Engineer: The target is a TetR family transcriptional regulator from Oxalobacteraceae: MAKPNVKEQIVTAGMTLFHSKGFNATSVQDITDAAGVPKGSFYNHFASKEELGVEVLQRYADQAGEIGALLGASSLPPRAWLRGYFGKLVESNVASAFDAGCMLGNFSTELSNQSPAIRNQARQSFAAMAKMLEDVIAQGQRDGSIGNAQPAPALANFTADAWQGAVLRAKAEKDRAPLDRFVAMVLDRILV

The starting design is a 64-residue minibinder: SEEEHFRLVDEAEAIAEKQAKARAKELGLVEGTPEYENFVKNDTDKTAEKIIPKLKAEEEAKKQ

Structure prediction before any mutation:
């Protein structure tokens, strides 16, 4: 007789709306309407929209890690893993017609000056995603499939940063060309 | 109680929205414009999250 997990309904609605509309453009009422719950239910689980934003951002980063884990289970060589990972991200951008972009990048630009809590979660999420890339790049350096001798952390951070720039531009241009350019330059020239 | 929680949240939201609309008028924002609607939505949320714990504390104090 208990309803489906109300907290999860709120998080799902928040994630969808924050990703598509932005944090400040999304009200608590928008979230509860989308979740099909009363506004009081929101405040049972979250003291503020900011607290939900932290949770949503954390979960967004966890989803990226799940993609990485699935690719790791396929025993892909490092460069194939990287191409598969960013290929999934390109598909996600195409599916949203380049409207949504990357929630981590979006939150960082919208909220880093407004919310220390969101800024701190974004910092941690960026670091976690960079570390995932670093581990794969380092593996490629060890097995010789990635010949670039720059430190793996530097290559990973550059790659993550370049991806954010490519997504930002793809969103503005409504076109996949910046993402395809990222893949070609980074994976076929820099990480070789 | 759960019923008390929902009642206090509804009360807080009503107070917050009224205050947000008053502030929007003070800032010269025009009802029906995107600027007005965005301001009121955001200001209501910020205000409500401050009012809710105050109303809960007042309600708890009445029980003492």
């Amino acid at each position: 007789m208990a309803k489906p997990n109300v907290k999860e309904q709120i998080v799902t609605a928040g994630m969808t709306l924050f990703h598509s509309k932005g944090f400040n453009a999304t009200s608590v009422q928008d979230i509860t309407d989308a979740a099909g719950v009363p506004k009081g239910s929101f405040y049972n689980h979250f003291a503020s929209k900011e607290e939900l934003g932290v949770e949503v951002l954390q979960r967004y980063a966890d989803q990226a890690g799940e993609i990485g884990a699935l690719l790791g289970a396929s025993s892909l060589p490092p460069r194939a893993w990287l191409r598969g990972y960013f290929g999934k991200l390109v598909e996600s951008n195409v599916a949203s017609a380049f409207d949504a972009g990357c929630m981590l990048g979006n939150f960082s630009t919208e909220l880093s000056n407004q919310s220390p809590a969101i800024r701190n979660q974004a910092r941690q999420s960026f670091a976690a995603m960079a570390k995932m890339l670093e581990d794969v790049i380092a593996q490629g350096q060890r097995d010789g499939s990635i010949g670039n001798a720059q430190p793996a952390p530097a290559l990973a951070n550059f790659t993550a940063d370049a991806w954010q720039g490519a997504v930002l531009r793809a969103k503005a241009e409504k076109d996949r060309a910046p993402l395809d350019r990222f893949v070609a330059m980074v994976l076929d020239r820099i990480l070789v | 109680s759960e019923e008390e929680h929902f009642r206090l949240v509804d009360e807080a939201e009503a107070i917050a929205e009224k205050q947000a609309k008053a502030r929007a008028k003070e800032l010269g924002l025009v009802e029906g414009t995107p600027e007005y609607e965005n301001f009121v939505k955001n200001d209501t949320d910020k205000t409500a999250e401050k009012i809710i714990p105050k109303l809960k504390a007042e309600e708890e104090a009445k029980k003492q």

How does it sit?

Analyst: All structures and binding effects here come from computation, not experiment. On binder helix 1, H5, F6 and V9 gather around target G40, with H5 and V9 also touching target Y43, while E13 pairs with target K39. On helix 2, K41, N42, D45, E49 and I52 meet target S27, N24, V28, S48 and Y43, respectively.

Engineer: What does H5→K do in the binder?

Analyst: Predicted affinity falls. Histidine lies against target G40, Y43 and N44, hydrogen-bonding to N44 and the G40 backbone. The lysine candidate cannot be placed reliably, perhaps because a flexible chain replaces that compact polar ring poorly.

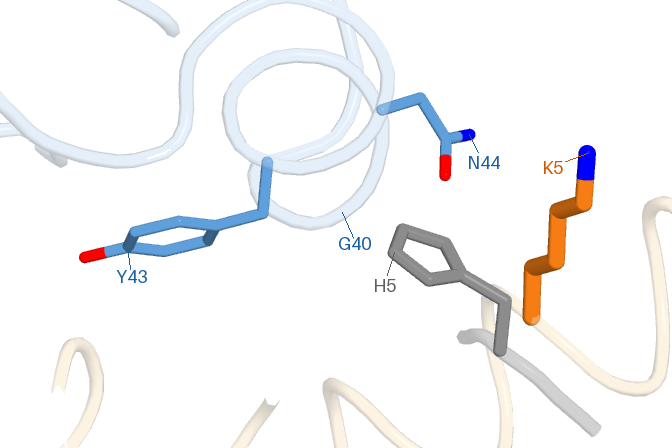
H5→K beside target G40, Y43 and N44, with the old side chain gray, the new one orange and target residues blue. Only one of the repeated predictions is pictured each time, with dashes for its possible hydrogen bonds; the text follows the consensus of the predictions, so the two can differ.

Engineer: And K41→N?

Analyst: The modelled interface improves, making this the baseline. Asparagine keeps the contact with target S27 but gives up lysine's salt bridge to target D30. The contacts do not explain the gain.

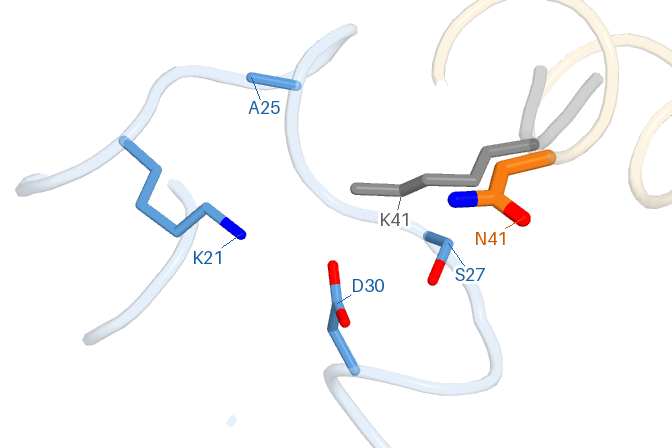
K41→N with target S27 and D30.

Engineer: How does V9→F fare?

Analyst: It is far inferior by the score. Valine nestles against target K39, G40 and Y43, whereas phenylalanine leaves the binder's placement uncertain. The ring is probably too large for that space.

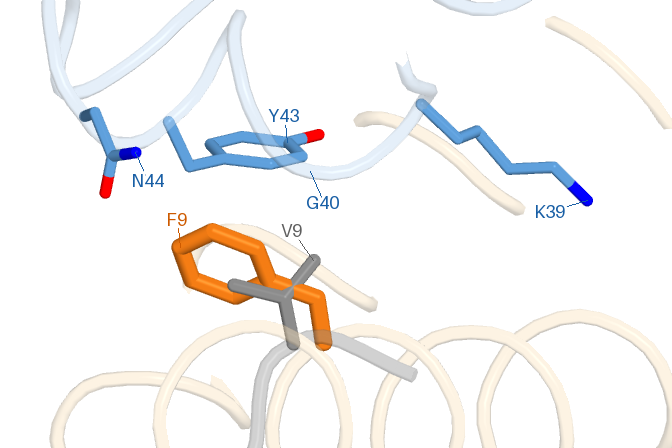
V9→F near target K39, G40, Y43 and N44.

Engineer: What about H5→Y together with E49→F?

Analyst: Predicted affinity falls sharply, and no dependable binding arrangement emerges. Both the histidine's hydrogen bonds and the glutamate's contact with target S48 are at stake, so this candidate cannot apportion the blame.

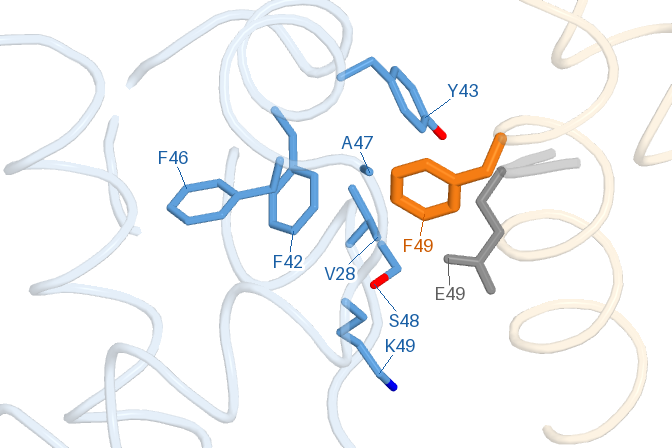
E49→F, from the paired substitution, near target Y43, S48 and K49.

Engineer: Suppose the substitution is E49→D.

Analyst: The modelled interface deteriorates greatly. Aspartate keeps the charge and still touches target S48, so the contacts offer no clear cause. Glutamate's extra methylene may provide useful reach.

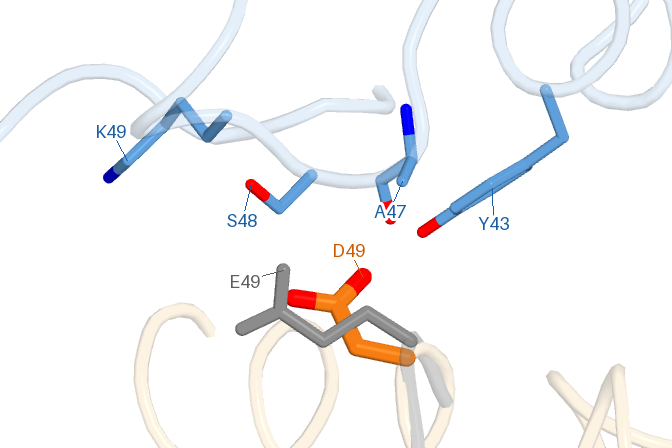
E49→D beside target Y43, A47, S48 and K49.

Engineer: What happens with K46→Q and I52→R?

Analyst: That candidate is far inferior by the score. In the baseline, K46 only grazes target Q114, while I52 rests on target Y43. With both changed, the docking is uncertain. Putting a charge in place of a hydrophobic contact could be costly, but neither substitution is isolated.

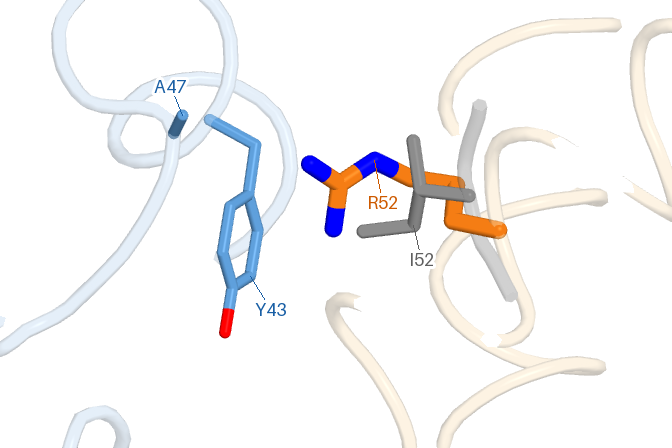
I52→R with target Y43 and A47.

Engineer: And H5→N with E49→L?

Analyst: Predicted affinity falls steeply, with no trustworthy placement. Asparagine may not span histidine's contacts with target G40, Y43 and N44, and leucine removes the acid beside target S48. Either or both could be responsible.

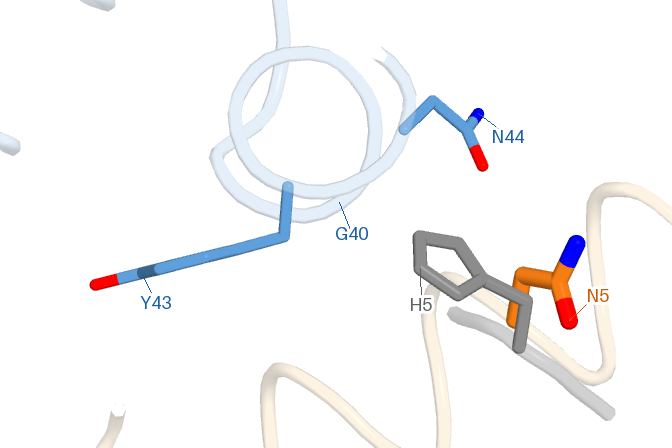
H5→N laid onto the earlier design's pose, with target G40, Y43 and N44.

Engineer: What does E49→F do alone?

Analyst: It is far inferior by the score. The contact with target S48 gives way to an unresolved binding mode, so this substitution is damaging even with H5 intact. A bulky aromatic seems ill suited to this polar loop.

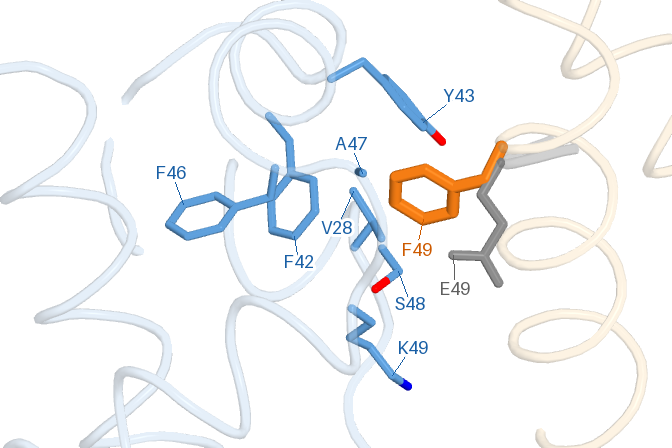
E49→F alone, near target Y43, A47, S48 and K49.

Engineer: How about E13→F?

Analyst: Predicted affinity rises, and F13 joins N41 in the baseline. Glutamate touches target K39 and forms a salt bridge with it. Phenylalanine contacts target V28 and Y43 as well as K39. Covering the valine, the tyrosine ring and the lysine's hydrocarbon stem plausibly outweighs the lost charge pair.

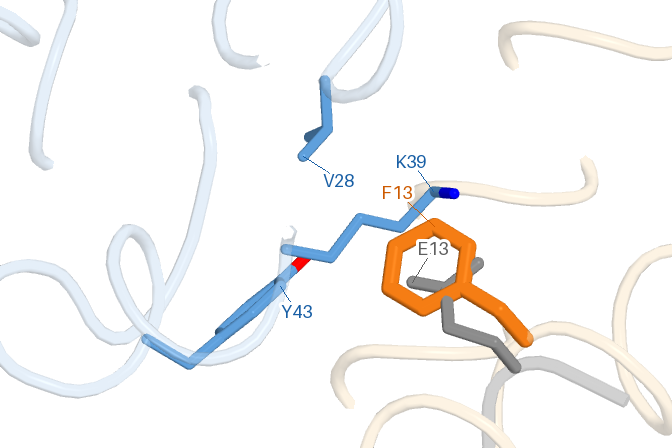
E13→F with target V28, K39 and Y43.

Engineer: Then F13→A?

Analyst: The modelled interface deteriorates, so F13 stays. Alanine loses target V28 and Y43 and scarcely reaches K39. This suggests that the ring contributes through its own packing, beyond simply displacing an acid.

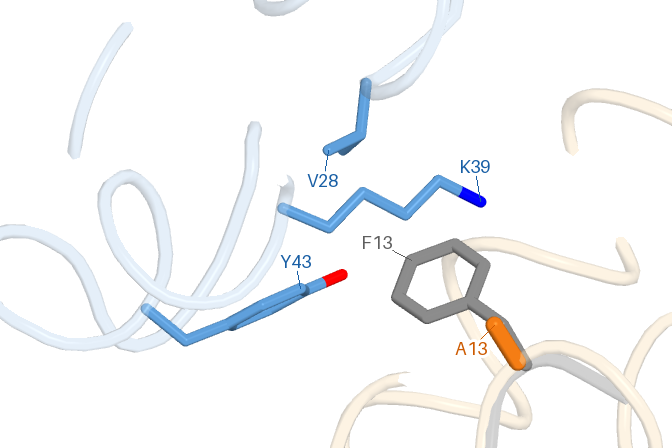
F13→A with target V28, K39 and Y43.

Engineer: What comes of D45→F?

Analyst: A large fall in predicted affinity. Aspartate sits against target V28 and hydrogen-bonds to its backbone. Phenylalanine's side chain cannot make that bond and needs more room, which may be why this candidate finds no convincing fit.

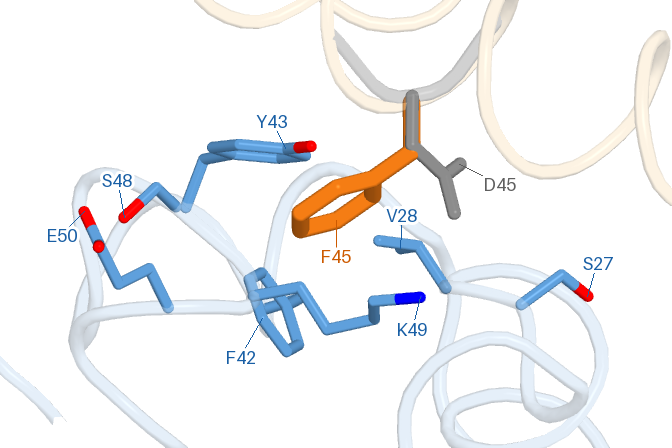
D45→F laid onto the earlier design's pose, near target S27, V28 and K49.

Engineer: And E2→Q with I51→L?

Analyst: The pair is superior by the score, and both enter the baseline. Where E2 only brushes target N44, Q2 hydrogen-bonds to it, and binder H5 picks up packing on N44 relative to the previous baseline. Neither isoleucine nor leucine at binder position 51 touches the target consistently. The new bond is a plausible explanation, though the two effects are not separated.

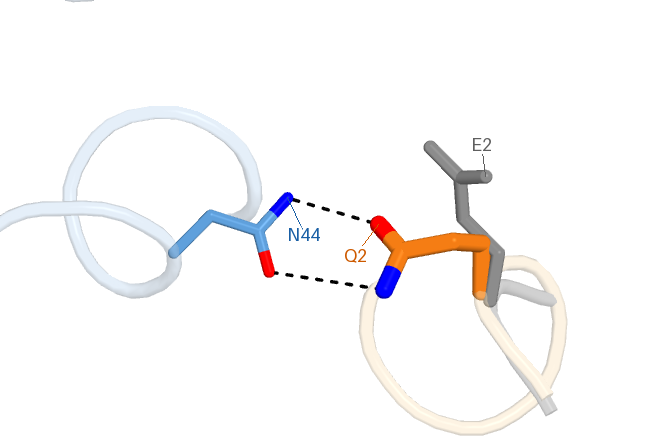
E2→Q beside target N44.

Engineer: What does F13→I give?

Analyst: The modelled interface deteriorates severely. Isoleucine keeps target K39 and Y43 but misses V28, and the binder shifts. Binder F6 now meets target N44, binder A48 meets target Y43, and binder D45 forms a salt bridge with target K39. However, Q2 loses its bond to target N44, and H5 loses both its bond and its packing at target G40. The shorter, branched side chain apparently cannot preserve the seating that the ring supports.

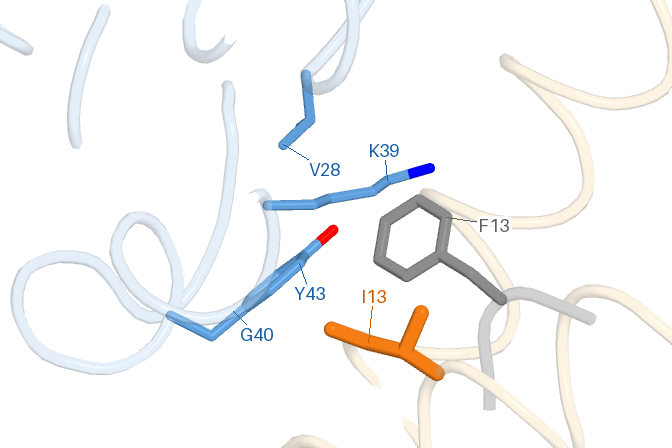
F13→I with target V28, K39, G40 and Y43.

Engineer: How does H5→T compare?

Analyst: It is inferior by the score. Histidine's network with target G40, Y43 and N44 dwindles to a glancing contact with N44. Binder F6 gains target S41, while binder E49 loses target S48. Threonine is probably too short to bridge the site and, like lysine, lacks the ring's geometry.

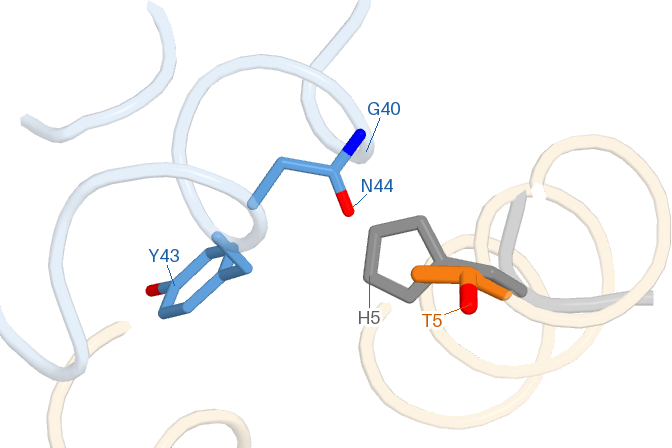
H5→T beside target G40, Y43 and N44.

Engineer: And V9→W?

Analyst: Predicted affinity falls a long way. Tryptophan retains target G40 and Y43 but loses K39. Binder N42 gains a hydrogen bond to target K49, and binder E49 bonds to and leans on target Y43. Meanwhile, the bond from Q2 to target N44 and the contact of I52 with target Y43 disappear. As with phenylalanine here, excess bulk likely disturbs the fit, and new contacts need not compensate.

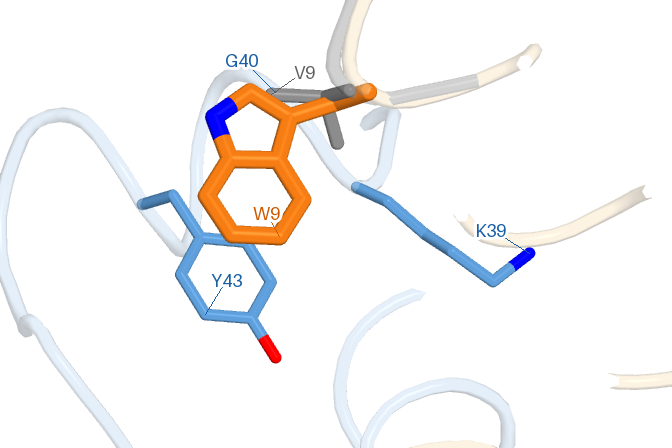
V9→W with target K39, G40 and Y43.

Engineer: Which design is best overall?

Analyst: The one carrying E2→Q, E13→F, K41→N and I51→L, which is far superior to the start by the score and has a confidently predicted interface: SQEEHFRLVDEAFAIAEKQAKARAKELGLVEGTPEYENFVNNDTDKTAEKLIPKLKAEEEAKKQ

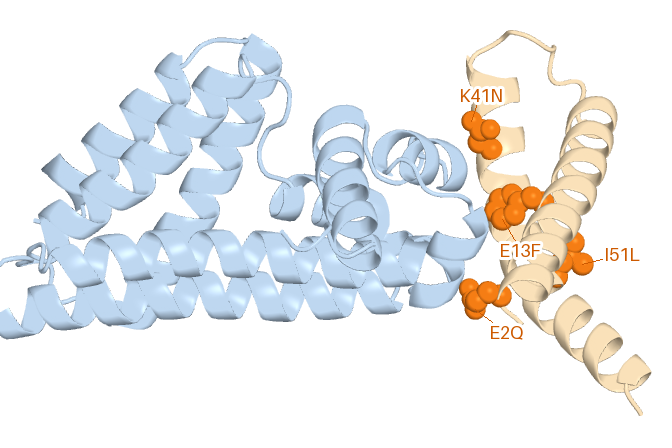
The final complex, with the target pale blue, the binder pale orange and side chains that differ from the start as orange spheres.

Engineer: So what does this target want from a binder?

Analyst: On helix 1, the predictions favor histidine at 5 to bond with target G40 and N44, a compact valine at 9, and phenylalanine at 13 to cover target V28, K39 and Y43. Binder F6 rests on target P38 and G40. Q2 adds a bond to target N44, though its benefit is seen only alongside L51.

On helix 2, they favor asparagine over lysine at 41, aspartate at 45 for the target V28 backbone, and glutamate at 49 beside target S48. Binder N42 bonds to the target N24 backbone and I52 lies on target Y43, but neither is varied alone.

They disfavor large aromatics at binder positions 9, 45 and 49, smaller side chains in place of F13, shortening E49 to aspartate, and replacing H5.